# Side-chain replacements in a minibinder against a PTS EIIA domain

The binder covered a surface of loops and strands on a PTS EIIA type-1 domain-containing protein from Tissierellia, where hydrophobic side chains lay among polar and acidic ones. It was a helical minibinder of 93 residues that faced this surface mainly with its second and third helices.

Target sequence: MMLGLFKKAIKIYSPMNGNVVDITEIDDPVFSQKMVGDGVAIIPESMDVLAPMDGEITQFFETGHAFSIKNSDIEILVHVGMDTVELKGEGFTKIKKVGDTVKHGDVILKVDLRKIEELGKKIDTPIVVMDAEDKEIKKITGAATAGETVIMEVK

Starting binder sequence: MLEEIKELLKRVMEVEEEMIAVQEKINVLKLMYSVGHLKRVSRKLIRALENGTMSEEELERRFKELRKQFRLLKMKFKKKMKEKEEEEKRKNN

Co-folded model of the target and the binder:
């Protein structure tokens, strides 16, 4: 119970269906220059945004566009779309709240991707380890299925 | 090095206060994520120095990167402030 968990990589599951790319490949310098953290982004194709790991929701913006989940080792930010805070909640439905304990695959929020694009925002969705500087991150890019595909392993 | 990292953290927090002061007029949310990152890294380096848990070489490398990231933050924030000023000038003409 204690030794196996100490050395085991934390698996991060895709929160959405879509195509996963390295965070450095998206067209937003704040994320792509790793100013927030290191990780991947998904170009999403699905409306449900799932918890990428087991943990506790520590941040969930009133607008519903972004949330953080933390366990004993790492904190993950999932930020749906680019500049989507400016939509003031339009297109987002919050399902969970700060303080909730979740398992990977639990629905955290729902997003209307077509509405986001109609309102002029990109849907590229960063999934970043916010305290990444002392971690090893294995990034697994390409097609992903929400709740099933491992997109990062963090040690 | 400890005092230099503490001074940087203080300056990051000062920039944070400036961003808060303008956040109703200027979208600074992404830059606020970066502020959070810089504060976390600064505090980790301070703890590593105080506890002796990181080599001096590794501390120097990470502090160099931290300074670089703070310069990027300041540059992008200054750019947003300048863009807002130019927009207001056009509206007044």
């Amino acid at each position: 119970m204690m030794l196996g968990l100490f050395k085991k990589a934390i698996k991060i599951y895709s929160p959405m269906n879509g195509n996963v790319v390295d965070i450095t490949e998206i067209d937003d310098p704040v994320f792509s220059q790793k100013m927030v953290g290191d990780g991947v982004a998904i170009i999403p194709e699905s409306m449900d945004v799932l918890a990428p790991m087991d943990g506790e929701i520590t941040q969930f913006f009133e607008t519903g566009h972004a949330f953080s989940i933390k366990n004993s080792d790492i904190e993950i930010l999932v930020h749906v779309g680019m500049d989507t805070v400016e939509l003031k909640g339009e297109g987002f439905t919050k399902i969970k709240k700060v303080g909730d304990t979740v398992k990977h695959g639990d629905v955290i929020l729902k997003v209307d991707l077509r509405k986001i694009e109609e309102l002029g925002k990109k849907i590229d969705t960063p999934i970043v380890v916010m305290d990444a500087e002392d971690k090893e991150i294995k990034k697994i890019t390409g097609a992903a299925t929400a709740g099933e595909t491992v997109i990062m392993e963090v040690k | 090095m400890l005092e230099e990292i503490k001074e940087l953290l203080k300056r990051v927090m000062e920039v944070e206060e400036e961003m808060i002061a303008v956040q109703e007029k200027i979208n600074v949310l992404k830059l606020m994520y970066s502020v959070g990152h810089l504060k976390r890294v600064s505090r980790k380096l301070i703890r590593a120095l105080e506890n002796g848990t990181m080599s001096e070489e590794e501390l120097e490398r990470r502090f160099k990167e931290l300074r670089k990231q703070f310069r990027l933050l300041k540059m992008k924030f200054k750019k947003k402030m300048k863009e807002k000023e130019e927009e207001e000038k056009r509206k007044n003409n």

All structures and all shifts in binding described here were computed, and none was checked by experiment. Each variant carried one replacement, made on the running best and compared with it.

## N27D

For N27D, predicted binding to the target was lower. The binder's N27 sat in a loop just ahead of helix 2, where it hydrogen-bonded to the target's D83 and E86 and rested against E86. The aspartate could not be placed reliably, so its contacts were unknown. Asparagine can donate hydrogen bonds to acidic groups, whereas aspartate would probably be repelled by them. The starting design remained the running best.

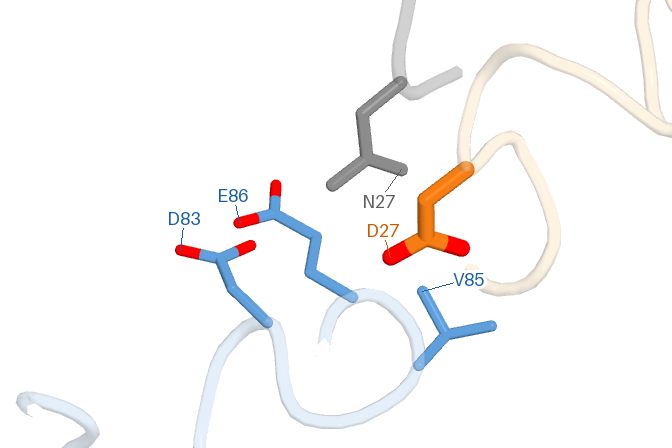
N27D is shown near the target's D83, V85 and E86, with the old side chain in gray, the new one in orange and target residues in blue. Here and below, any dashes link polar atoms that lie close in one sampled model; the text follows the consensus of the predictions, so the two can differ.

## N27A

What N27A did to predicted binding was weaken it greatly. The alanine's placement was also uncertain, but a methyl group cannot reproduce the amide's hydrogen bonds to the target's D83 and E86. Because alanine added no charge, the result suggested that losing the amide was costly in itself. The binder kept N27.

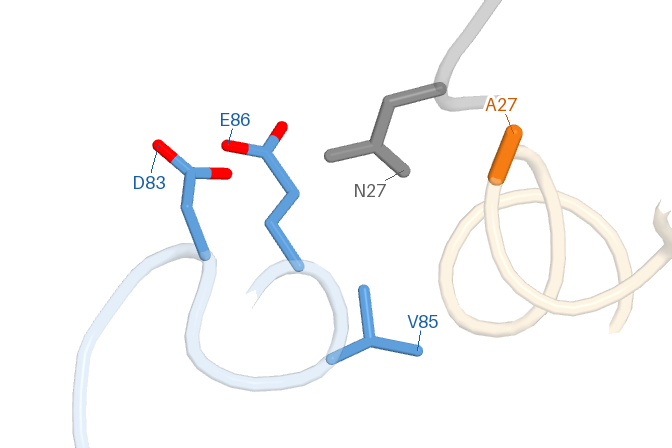
N27A is shown beside the target's D83, V85 and E86.

## R40T

Variant R40T was predicted to behave as a compromised binder. On helix 2, the binder's R40 had lain against the target's M130 and hydrogen-bonded to its backbone. No dependable position emerged for threonine, whose short, branched side chain probably could not span the same distance. The replacement was dropped.

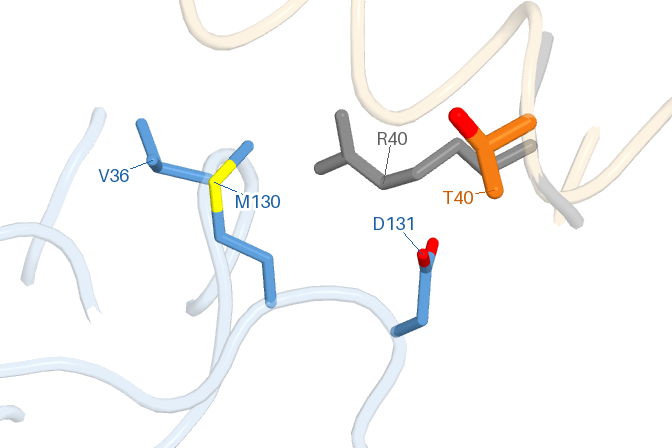
R40T is shown with the target's V36, M130 and D131.

## Q69I

With Q69I, the binder was predicted to hold the target more tightly. Its Q69, on helix 3, had hydrogen-bonded to the backbone of the target's Q33 and touched the target's M35. Isoleucine gave up the hydrogen bond and kept the methionine contact. A nonpolar neighbor may have suited methionine better, and a surface hydrogen bond is often worth little because water competes for it. Q69I was carried forward.

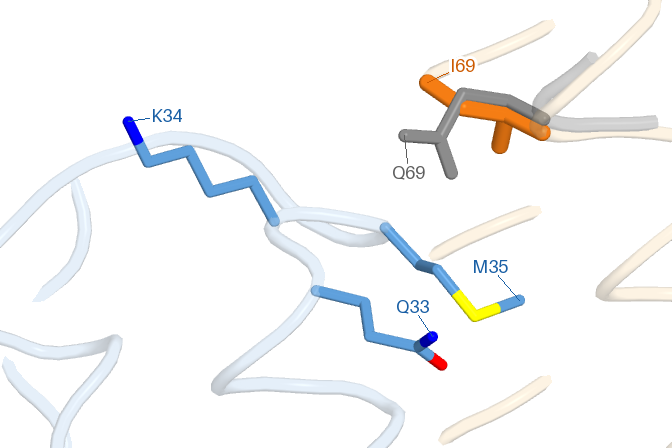
Q69I is shown next to the target's Q33, K34 and M35.

## N27K

For N27K, computed binding was lower. In the running best, the binder's N27 hydrogen-bonded to the target's E86, whereas lysine made no lasting contact. Elsewhere, the binder's I26 met the target's V85 and its R40 formed a salt bridge with the target's E75, without making up the difference. Even a positive charge failed to replace asparagine beside these acidic residues, which suggested that length and hydrogen-bond geometry mattered more than charge. N27 stayed.

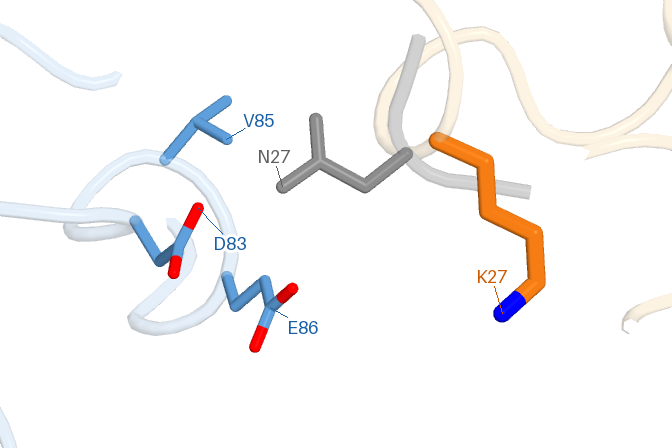
N27K is shown alongside the target's D83, V85 and E86.

## L29E

What L29E did to modelled binding was strengthen it greatly. The binder's L29, early in helix 2, had packed against the target's F61 and V85. Glutamate preserved those contacts, added packing against the target's H65, and hydrogen-bonded to the target's H65 and H79. Its methylene groups apparently served the hydrophobic neighbors while its carboxylate satisfied the histidines, which leucine could not do. A salt bridge between the binder's K44 and the target's D131 was lost. L29E joined Q69I in the running best.

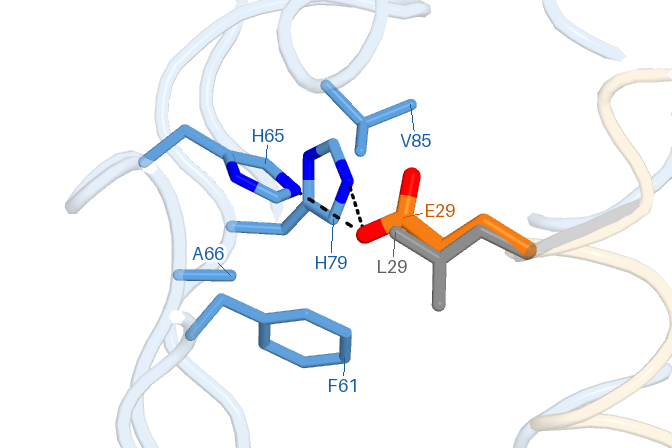
L29E is shown among the target's F61, H65, H79 and V85.

## E29D

Variant E29D behaved in the predictions as a severely compromised binder. Aspartate still touched the target's V85, but lost the packing against F61 and H65 and the hydrogen bonds to H65 and H79. With the charge unchanged and the side chain one methylene shorter, the likely problem was reach. The binder kept E29.

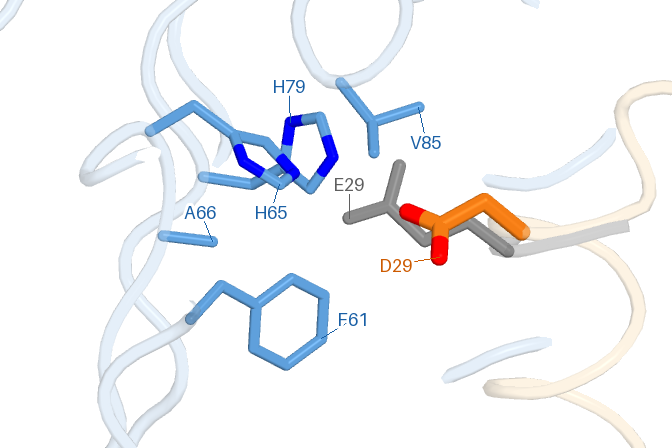
E29D is shown with the target's F61, H65, H79 and V85.

## L72F

With L72F, the binder was expected to hold the target more loosely. At this helix 3 position, leucine and phenylalanine both lay against the target's Q33 and M35. The binder's K76, however, lost its contact with M35, while its K44 regained the salt bridge to the target's D131. The bulkier ring may have disturbed packing around the methionine, though the contacts did not settle the cause. L72 was retained.

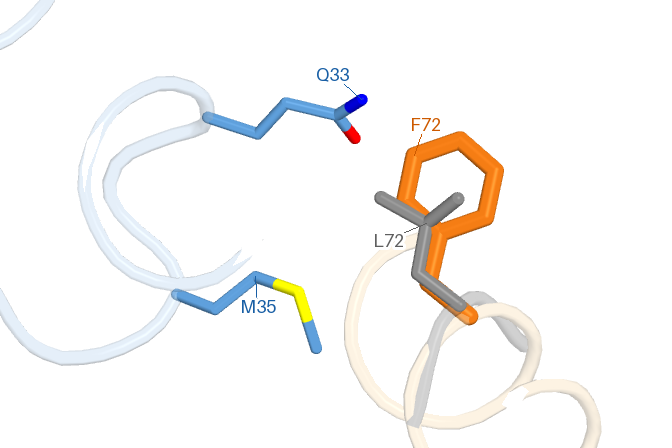
L72F is shown beside the target's Q33 and M35.

## R62F

For R62F, predicted binding was much lower. The binder's R62, on helix 3, had hydrogen-bonded to the backbone of the target's E133, and phenylalanine merely rested against that residue. The binder also gained a hydrogen bond from H37 to the target's E133 and a salt bridge from R40 to the target's D131. Meanwhile, its K44 lost a salt bridge to E133, and its L72 lost contact with the target's Q33. A rigid, nonpolar ring probably suited this acidic loop poorly. R62 stayed.

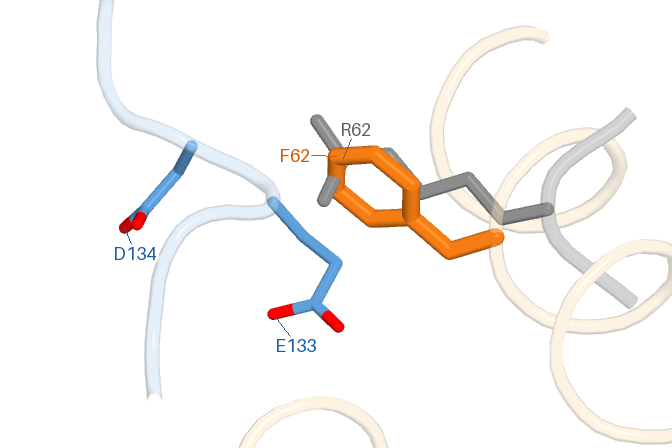
R62F is shown near the target's E133 and D134.

## E29T

What E29T did to computed binding was weaken it sharply. Like aspartate, threonine kept only the contact with the target's V85 and reached neither F61 nor the histidines. The binder's Y33 picked up a hydrogen bond to the target's H79 and a contact with F31, but these did not compensate. The position again appeared to need a long side chain with a hydrogen-bonding tip, and E29 remained.

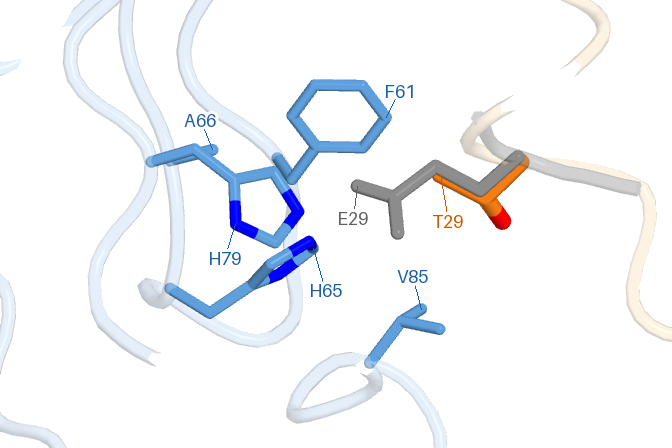
E29T is shown among the target's F61, H65, H79 and V85.

## Y33L

Variant Y33L was predicted to behave as an improved binder. One turn along helix 2 from E29, the binder's Y33 had touched the target's V36, F61, L77 and H79. Leucine touched only V36 and L77, while the binder's E29 gained packing against H79. The smaller side chain may have left glutamate room to settle against the histidine while still covering the aliphatic patch. Y33L was carried forward with Q69I and L29E.

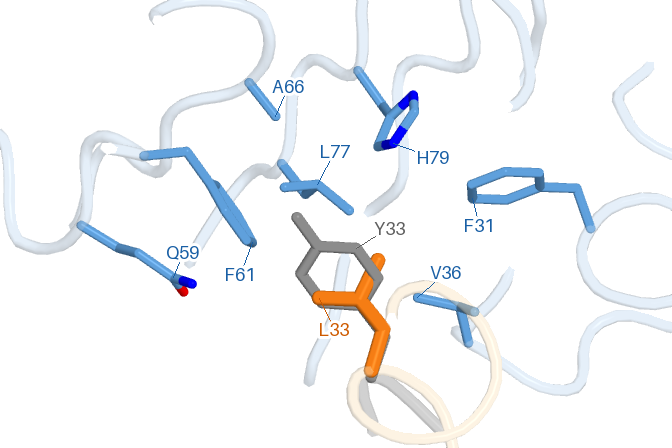
Y33L is shown with nearby target residues, including V36, F61, L77 and H79.

## K68R

With K68R, the binder was predicted to hold the target much as the running best did. Its K68, on helix 3, had no persistent contact, whereas arginine hydrogen-bonded to the backbone of the target's Q33. The cost of ordering a flexible side chain and displacing water may have offset the new bond. The replacement was not kept.

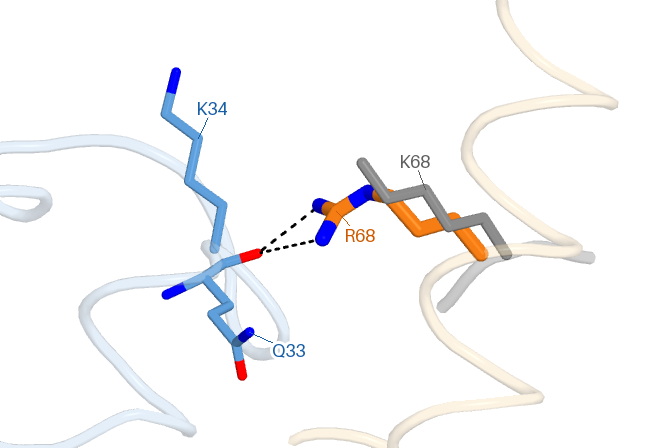
K68R is shown next to the target's Q33 and K34.

## H37L

For H37L, modelled binding was about steady. The binder's H37, on helix 2, had lain against the target's M35 and V36. Leucine kept only V36, and the binder's L33 lost its contact with the target's L77. Either those contacts contributed little or leucine's greater hydrophobicity balanced their loss. The running best kept H37.

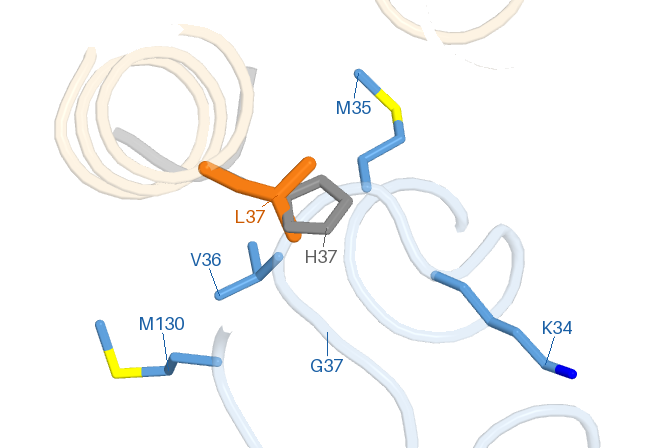
H37L is shown with target residues including M35, V36 and M130.

## R62K

What R62K did to predicted binding was leave it essentially as it was. In this running best, the binder's R62 hydrogen-bonded to the backbone of the target's E133 and touched both E133 and D134. Lysine preserved the charge and the interactions with E133, so the lost D134 contact seemed dispensable. The running best did not change.

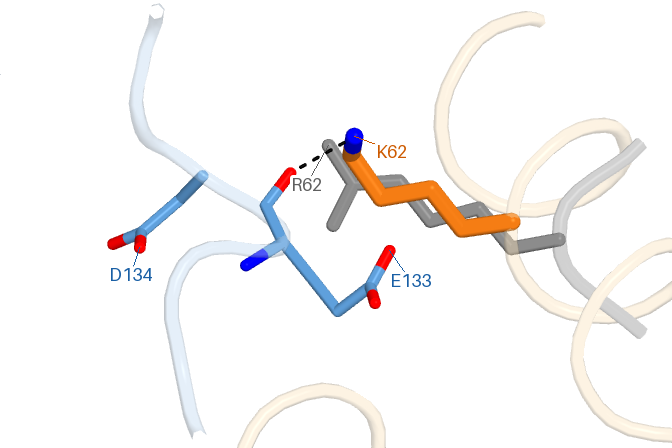
R62K is shown beside the target's E133 and D134.

## R62Q

Variant R62Q behaved in the predictions as a binder roughly equivalent to the running best. Glutamine only rested against the target's E133, with neither arginine's charge nor its hydrogen bond. Phenylalanine had lacked those features too, so its large penalty more plausibly came from the bulky, nonpolar ring, although it was tried before Y33L was in place. R62 was retained.

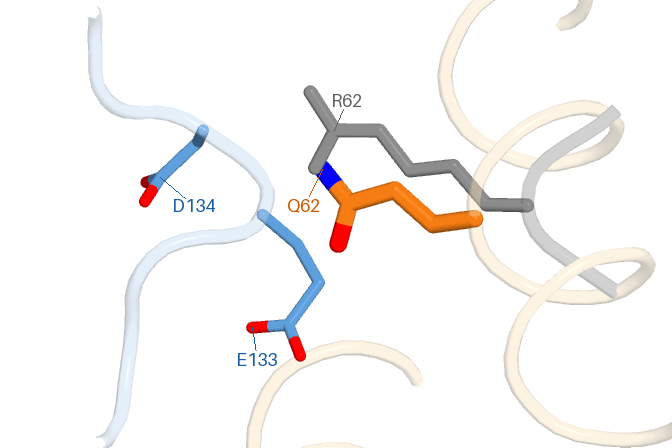
R62Q is shown with the target's E133 and D134.

## S34A

With S34A, the binder was expected to hold the target about as tightly as before. Its S34, on helix 2, had touched the target's M35 and hydrogen-bonded to that residue's backbone. Alanine kept the packing without the bond. The hydroxyl may have added little, or alanine's preference for helices may have offset its loss. S34 stayed.

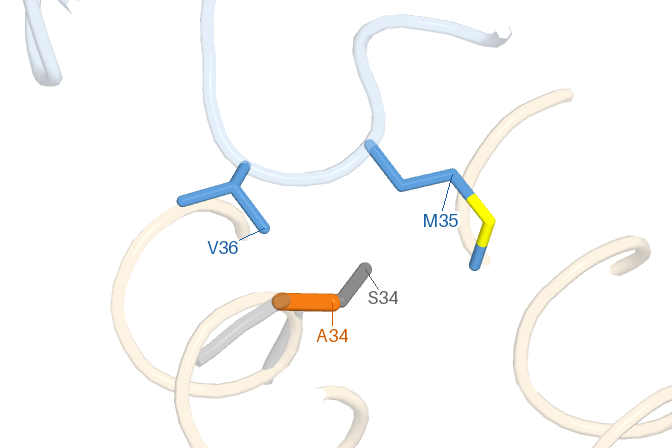
S34A is shown near the target's M35 and V36.

## The final design: L29E+Y33L+Q69I

The best design overall carried L29E+Y33L+Q69I and was predicted to bind far better than the start, with a confidently modelled interface.

Final binder sequence: MLEEIKELLKRVMEVEEEMIAVQEKINVEKLMLSVGHLKRVSRKLIRALENGTMSEEELERRFKELRKIFRLLKMKFKKKMKEKEEEEKRKNN

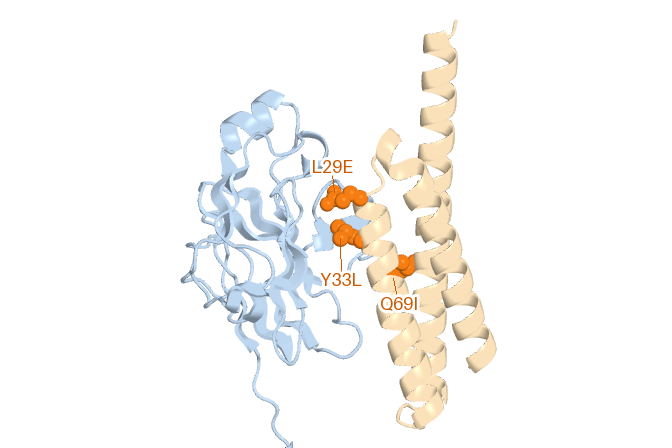
The whole final complex is shown with the target in pale blue, the binder in pale orange and the side chains that differ from the start as orange spheres.

## What this target wanted from a binder

The predictions most strongly favored glutamate at binder position 29, long enough to pack against the target's F61 and V85 and hydrogen-bond to its H65 and H79. They also favored asparagine at binder position 27, facing the target's D83 and E86, and arginine over threonine at position 40, reaching the target's M130 backbone. The binder's K30 formed salt bridges with the target's D28 and D83, but its contribution was never tested.

On the hydrophobic surface, the predictions preferred medium-sized aliphatic side chains: the binder's L33 against the target's V36 and L77, and its I69 and L72 around the target's M35. Binder position 62 accepted arginine, lysine or glutamine, all flexible and polar, and positions 34, 37 and 68 each tolerated the one alternative tried.

The binder changes to avoid, by these predictions, were shortening the side chain at 29 or 40, exchanging the amide at 27 for a methyl group or either charge, and placing phenylalanine at 62 or 72.